Editing a nanobody against a ParB/Sulfiredoxin domain-containing protein

The nanobody covered a mixed surface on a ParB/Sulfiredoxin domain-containing protein from Rhodospirillales, possibly a single domain of the full protein. The site took in nonpolar helix faces, adjoining loops and several charged side chains. All structures and all effects on binding described here were computed predictions, not measurements.

Target sequence: MGIRLEERDLLDVAVEHGLKDYPFWAGAERRITDADIDRALAEERLIAPDDNRDPNTPMSAEEHAARVAWLVRHGDFRRMNLVFRNGRLCDGNHRFAACLYAGIERIRCVFMETDTVQAAAAA

Starting nanobody: QVQLQESGGGLVQAGGSLRLSCAASGTISSIWNMGWYRQAPGKEREFVATIGKPGIENYADSVKGRFTISRDNAKNTVYLQMNSLKPEDTAVYYCAVRQRSSSSRVGRIIYWGQGTQVTVSS

This is the structural model for those sequences.
């Protein structure tokens, strides 16, 4: 397993990995918007990343926006990571959304690749 | 389509203050962040400060605590208040705007101002 740690320009790394917009979370009824995040912040609807929620009930778009809003208000953007496994963002979808909303230019990235995935992709 | 006009540079004694302004015109609804960069003679252009959404500011370590970036959306203007100036702050200061493309929230275009000279004498 190869692991690289790099500080990257947010928009560059997004384009390189096919990320064109806020994430679309499975089970949400729609993609979140800037307005959803604005409203969550104004109404103080903030959902912490480790909040205990029923894992069998998908979060709504507004709940995802509230989690992004928590990161915007309380997150430390200098310590946030995005984790890419074999070219896919596998951890940090809410962190990516928070950075995109807030205008954060630089982000720490962890890139993880397995040799068997690389060989299979080439074949 | 963003045009930038910087102002507010000049000569100031060490320990003094200056306020830089950058007025943006054009399609401001697509602006992702605005900021300031600087280039001293013989050095590469370096990041100074950026501002995204209100309350979301980033500063270079060398200026943190001394410089304050702010934005007046009604005037489409970004400001850099520079306090406790040091001779090391002497540089041409450039305003920059990063804009997301109309077709993608993550696409980008960077517009640069022409620069304004700041000189801090010891």
């Amino acid at each position: 397993m190869g692991i690289r740690l790099e500080e990257r320009d947010l928009l560059d790394v997004a384009v390189e990995h096919g990320l064109k917009d806020y994430p679309f979370w499975a089970g949400a009824e729609r993609r979140i918007t800037d307005a959803d995040i604005d409203r969550a912040l104004a109404e103080e609807r903030l959902i912490a990343p480790d909040d205990n929620r029923d894992p069998n009930t998908p979060m709504s778009a507004e709940e995802h926006a509230a989690r992004v809003a928590w990161l915007v208000r309380h997150g430390d953007f200098r310590r946030m990571n995005l984790v890419f496994r074999n070219g896919r963002l596998c951890d940090g979808n809410h962190r990516f959304a928070a950075c995109l909303y807030a205008g954060i230019e630089r982000i720490r990235c962890v890139f993880m690749e397995t040799d068997t995935v690389q060989a299979a992709a080439a074949a | 389509q963003v045009q930038l006009q910087e102002s507010g540079g000049g000569l100031v004694q060490a320990g003094g203050s200056l306020r830089l302004s950058c007025a943006a015109s054009g399609t401001i609804s697509s602006i992702w962040n605005m900021g300031w960069y600087r280039q001293a003679p013989g050095k590469e252009r370096e990041f100074v400060a950026t501002i995204g959404k209100p309350g979301i500011e980033n500063y270079a370590d060398s200026v943190k605590g001394r410089f304050t970036i702010s934005r007046d959306n009604a005037k489409n203007t970004v400001y850099l208040q520079m306090n406790s100036l040091k001779p090391e702050d002497t540089a041409v200061y450039y305003c920059a705007v990063r804009q997301r493309s109309s077709s993608s929230r993550v696409g980008r275009i960077i517009y640069w101002g022409q620069g304004t000279q700041v000189t801090v004498s010891s």

Residues were numbered sequentially along each chain, without an antibody numbering scheme. Every edit was to the binder, and each mutant was built on, and compared with, the best design so far.

1. The first edit was Gly52→Glu in CDR2, where glycine had just grazed target Ala102 and Gly103. The modelled interface deteriorated sharply, and no reliable binding arrangement emerged. There was probably too little room beside that loop for a long, charged side chain.

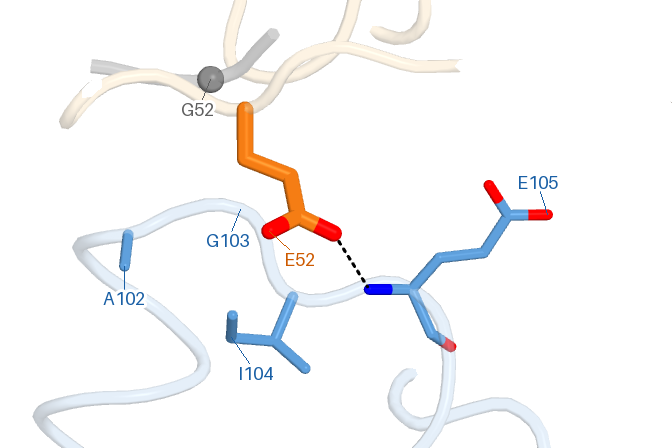
Gly52→Glu beside target Ala102, Gly103, Ile104 and Glu105, with the old side chain gray, the new one orange and the target's residues blue. In every panel, a dashed line is a polar contact in that particular model; the text goes by what most predictions agree on, which may be fewer bonds.

2. Arg98→Ser shortened a CDR3 residue that had formed salt bridges with target Asp9 and Glu105. The modelled interface was essentially unchanged, and the edit was dropped. Serine made no lasting contact, while binder Trp32 shifted from target Leu10 and Leu11 toward Asp34 and Tyr101. The salt bridges were apparently dispensable, or the shift made up for them.

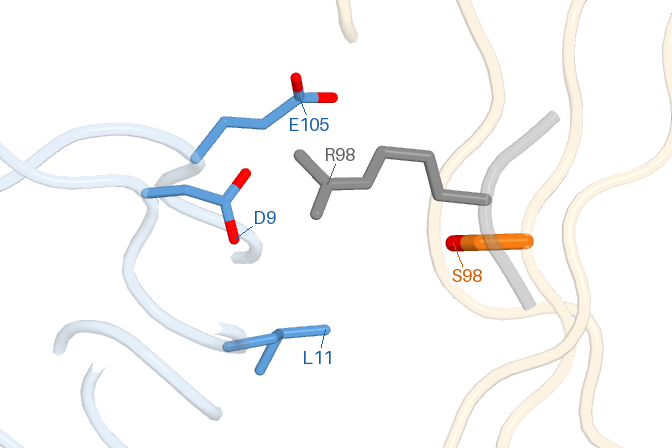
Arg98→Ser with target Asp9, Leu11 and Glu105.

3. Arg98→Gln, Arg105→Asn and Arg108→His came together in CDR3. Besides the bridges from position 98, binder Arg108 had paired with target Asp9 and Asp12 and lain against Leu11, while binder Arg105 had brushed target Lys20. This mutant's modelled interface deteriorated, leaving its placement uncertain. Losing so much positive charge near acidic residues may have hurt, but no single edit could be blamed.

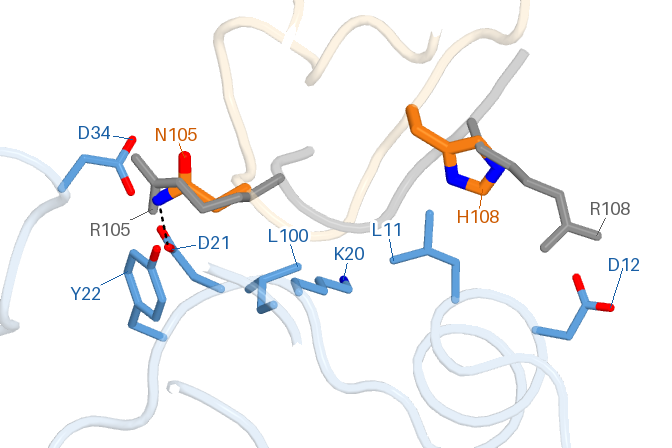
Arg105→Asn and Arg108→His near target Leu11, Asp12, Asp21, Tyr22 and Asp34.

4. Gly107→Tyr put a ring where CDR3 had only skimmed target Leu11. It made little difference to the modelled interface and was not kept. Contacts around target Glu105 were reshuffled, but the tyrosine found no stable partner, suggesting that it pointed away from the target.

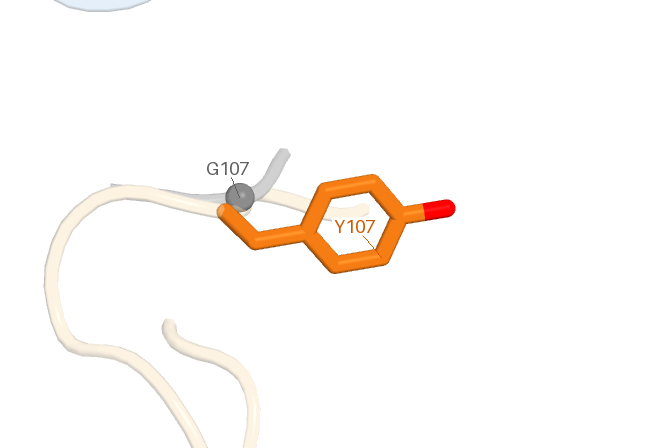
Gly107→Tyr, with no target residue near enough to draw.

5. In CDR3, Arg100→Lys replaced a residue that had bridged to target Asp34 and rested on target Leu100. The modelled interface improved, making this the best design so far. Lysine kept the salt bridge and gave up the leucine contact. Elsewhere, binder Asn33 gained a hydrogen bond to target Glu105, and framework Phe47 settled against target Glu105 and Arg106. The slimmer cation may have let the nanobody seat better.

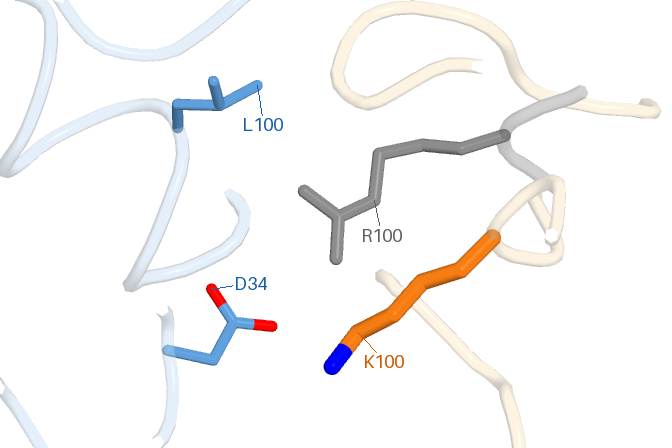
Arg100→Lys with target Asp34 and Leu100.

6. Val106→Ile enlarged a CDR3 side chain that by now lay against target Ala14, Leu19, Lys20 and Leu100. The modelled interface deteriorated, so valine stayed. Isoleucine reached target Phe96 but left Leu19, and binder Asn58 lost a hydrogen bond to the backbone of target Glu105. The extra carbon may have nudged the nanobody out of position.

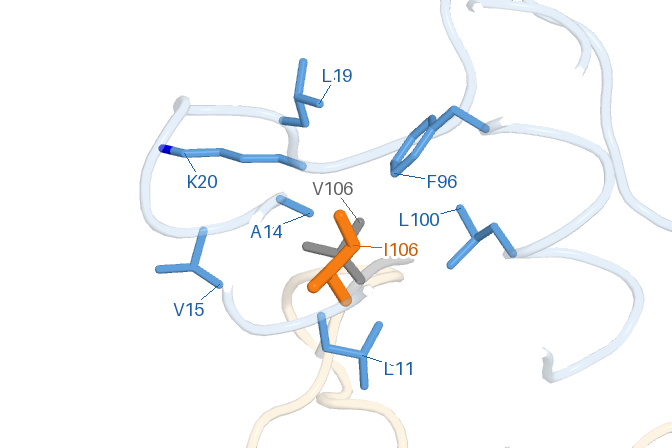
Val106→Ile among target Ala14, Leu19, Lys20, Phe96 and Leu100.

7. Next came Arg105→Leu. In the best design so far, this arginine leaned on target Asp21, Tyr22 and Leu100, with salt bridges to Asp21 and Asp34. The modelled interface improved, and the edit was carried forward. Leucine kept that packing without the bridges, while binder Pro54 and Asn58 gained contacts with target Val72 and Ile104, respectively. Nonpolar fit seemed to matter more here than charge pairing.

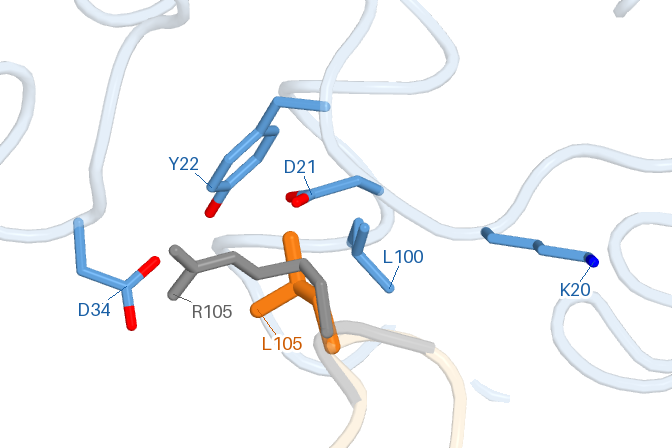
Arg105→Leu with target Asp21, Tyr22, Asp34 and Leu100.

8. Thr50→Asn altered a CDR2 residue that sat against target Glu105. A large deterioration of the modelled interface followed, with no dependable placement. Threonine's compact, branched shape probably suited this spot in a way that asparagine's did not.

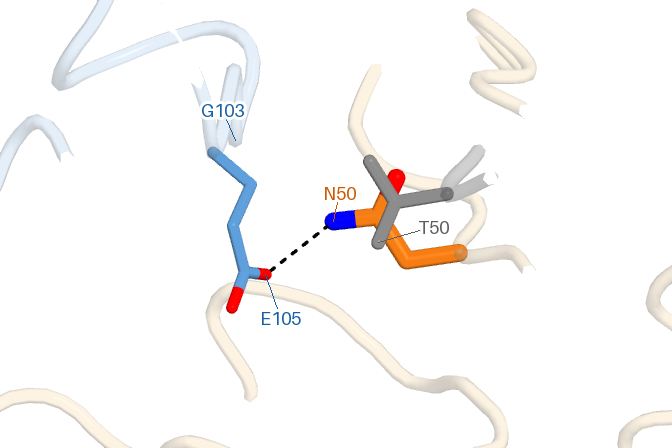
Thr50→Asn beside target Gly103 and Glu105.

9. Leu105→Gln made polar the binder side chain lying on target Asp21, Tyr22 and Leu100. The modelled interface deteriorated, and leucine was retained. Glutamine still touched Asp21 and Tyr22 but lost target Leu100, supporting the idea that this patch favored a hydrophobic partner.

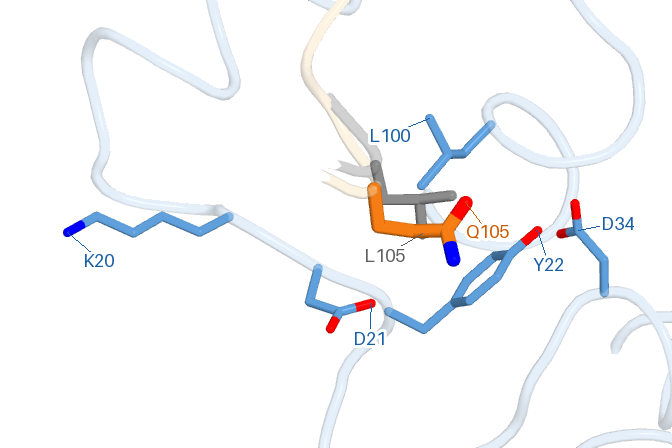
Leu105→Gln with target Asp21, Tyr22 and Leu100.

10. Thr50→Asp returned to the threonine resting on target Glu105. Here the modelled interface deteriorated severely, and the complex could not be placed reliably. Repulsion between the carboxylates may have contributed, but neutral asparagine had also fared badly, so losing threonine's shape was the likelier common cause.

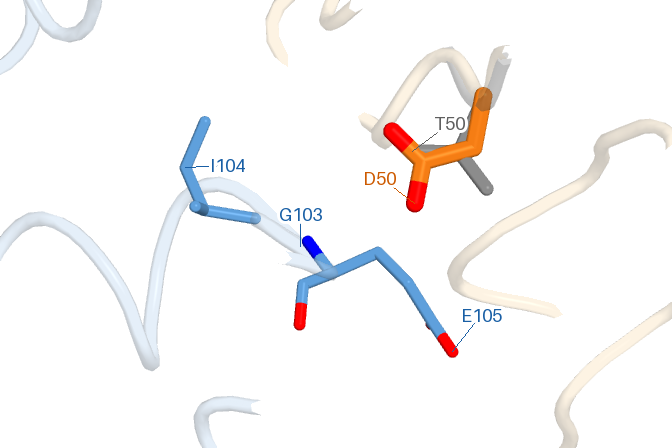
Thr50→Asp overlaid on the earlier design's pose, near target Gly103, Ile104 and Glu105.

11. This mutant combined Arg98→Leu, Lys100→Leu and Leu105→Phe. The arginine had touched target Leu11 and paired with Glu105, the lysine had paired with target Asp34, and the leucine had lain on target Asp21, Tyr22 and Leu100. The modelled interface deteriorated greatly and gave no trustworthy arrangement. Lost charge pairing or a crowded ring could have been responsible, but the edits were not separated.

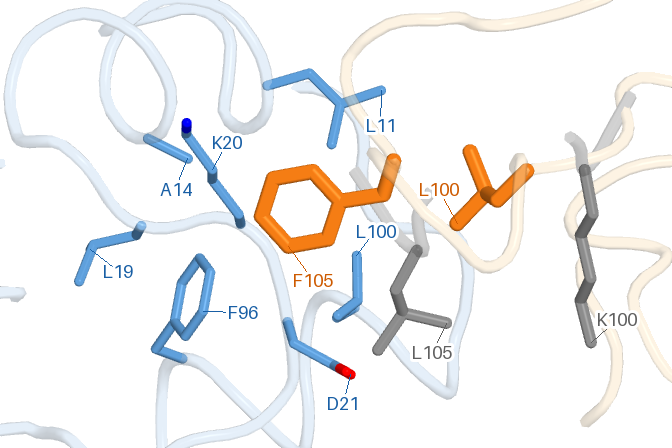
Leu105→Phe and Lys100→Leu near target Leu19, Lys20, Asp21, Phe96 and Leu100.

12. Lys53→Asp and Pro54→Ile in CDR2 were joined by Gly107→Asp in CDR3. The lysine had lain on target Tyr101 and shared a backbone hydrogen bond with Ala102, the proline had touched target Val72, and the glycine had no regular partner. The modelled interface improved, and all three edits were kept. Isoleucine took over the contact with target Tyr101, while neither aspartate engaged the target consistently. A branched hydrocarbon against an aromatic ring was a plausible gain, though the credit belonged to the set.

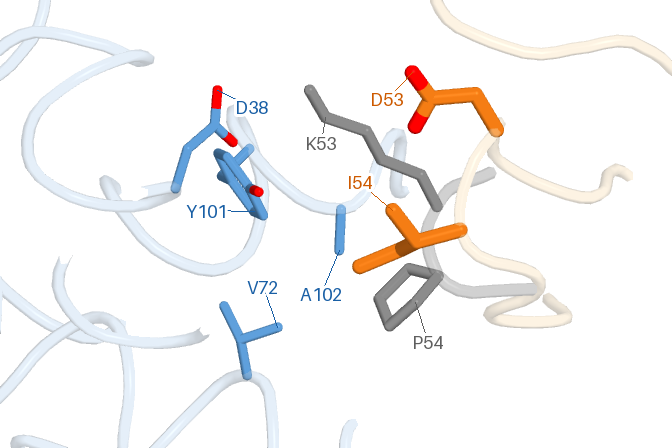
Pro54→Ile and Lys53→Asp with target Asp38, Val72, Tyr101 and Ala102.

13. Ser29→Asp changed a CDR1 residue with no persistent target contact. The modelled interface held level, and the edit was left behind. Binder Ile54 picked up target Ala102, but the aspartate stayed out of contact, probably facing solvent.

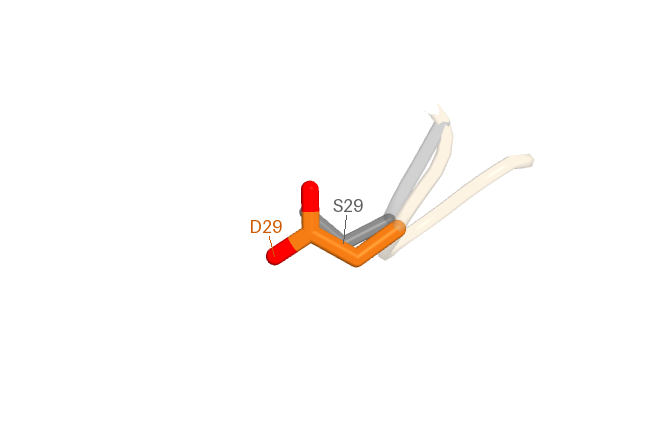
Ser29→Asp, with no target residue within drawing distance.

14. Asn33→Gly, Ile56→Val and Leu105→Asn touched all three CDRs. Asparagine had hydrogen-bonded to target Glu105 and the Gly103 backbone, isoleucine had covered target Phe77 and Ala102, and leucine had covered target Tyr22 and Leu100. Deterioration of the modelled interface was steep, and no credible complex was predicted. Polar anchoring and nonpolar packing were probably weakened together, in unknown proportions.

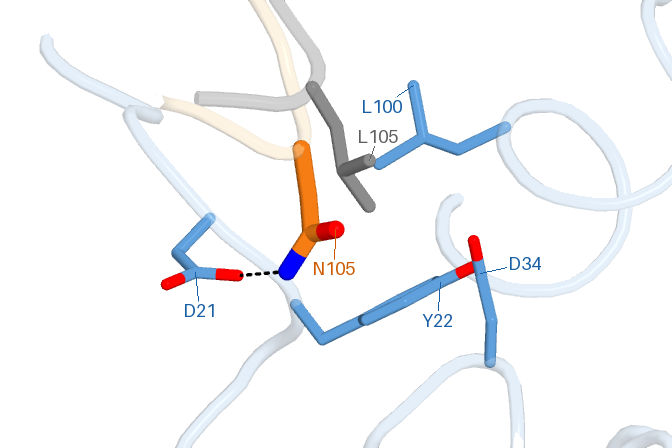
Leu105→Asn with target Asp21, Tyr22, Asp34 and Leu100.

15. Thr50→Pro, Arg98→Tyr and Val106→Lys were made at once. Threonine had contacted target Glu105, arginine target Leu11 and Glu105, and valine target Val15 and Lys20. The modelled interface deteriorated heavily, with no settled binding position. Replacing threonine had been costly before, and a lysine beside target Lys20 may have added repulsion, but the causes could not be untangled.

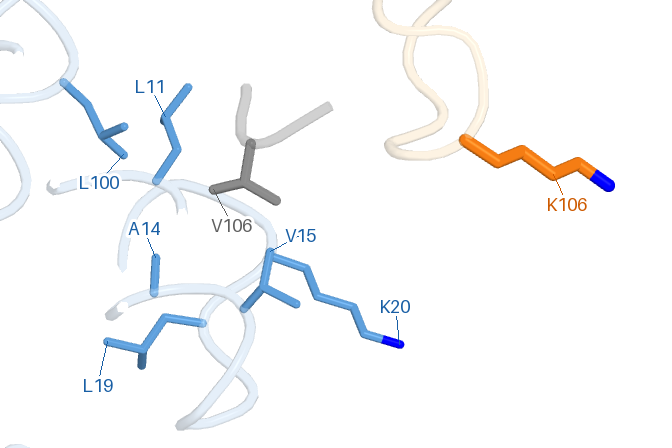
Val106→Lys overlaid on the earlier design's pose, near target Leu11, Ala14, Val15 and Lys20.

16. Asn33→Ser shortened the CDR1 residue that hydrogen-bonded to target Gly103 and Glu105. The modelled interface deteriorated by a wide margin. Serine made neither bond and only grazed Glu105, while binder Asn58 lost target Ile104. Asparagine's amide apparently linked two partners that a short hydroxyl could not span.

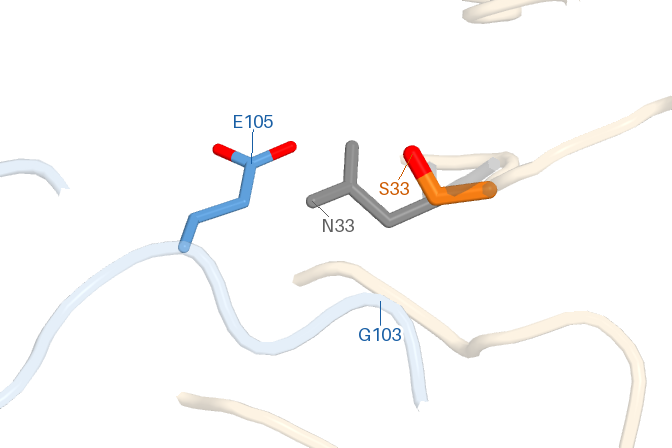
Asn33→Ser beside target Gly103 and Glu105.

The best design overall was mutant 12, carrying Lys53→Asp, Pro54→Ile, Arg100→Lys, Arg105→Leu and Gly107→Asp. Its modelled interface was far better than the starting one and was predicted with confidence.

Final nanobody: QVQLQESGGGLVQAGGSLRLSCAASGTISSIWNMGWYRQAPGKEREFVATIGDIGIENYADSVKGRFTISRDNAKNTVYLQMNSLKPEDTAVYYCAVRQKSSSSLVDRIIYWGQGTQVTVSS

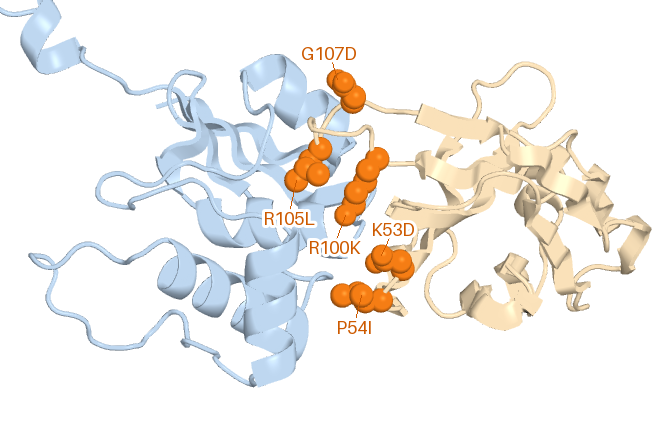
The whole final complex, with the target pale blue, the binder pale orange and side chains that differ from the start as orange spheres.

The predictions favored a close, polar fit around target Gly103 to Arg106. Binder Asn33, Tyr37 and Asn58 supplied hydrogen bonds there, Phe47 and Thr50 supplied packing, and Arg98 added a salt bridge that had seemed dispensable in the starting design. Around this center, the predictions favored nonpolar side chains: binder Trp32 on target Leu10, Leu11 and Leu100, Ile54 on target Tyr101, Ile56 on target Phe77 and Ala102, Leu105 on target Tyr22 and Leu100, and Val106 on target Val15 and Lys20. Opposite target Asp34, lysine at binder position 100 was preferred to arginine.

The changes to avoid, by these predictions, were a large acidic residue at binder position 52, asparagine or aspartate at 50, shortening Asn33, enlarging Val106 and making position 105 polar. Binder positions 29 and 107 made no lasting contact and tolerated the substitutions tried.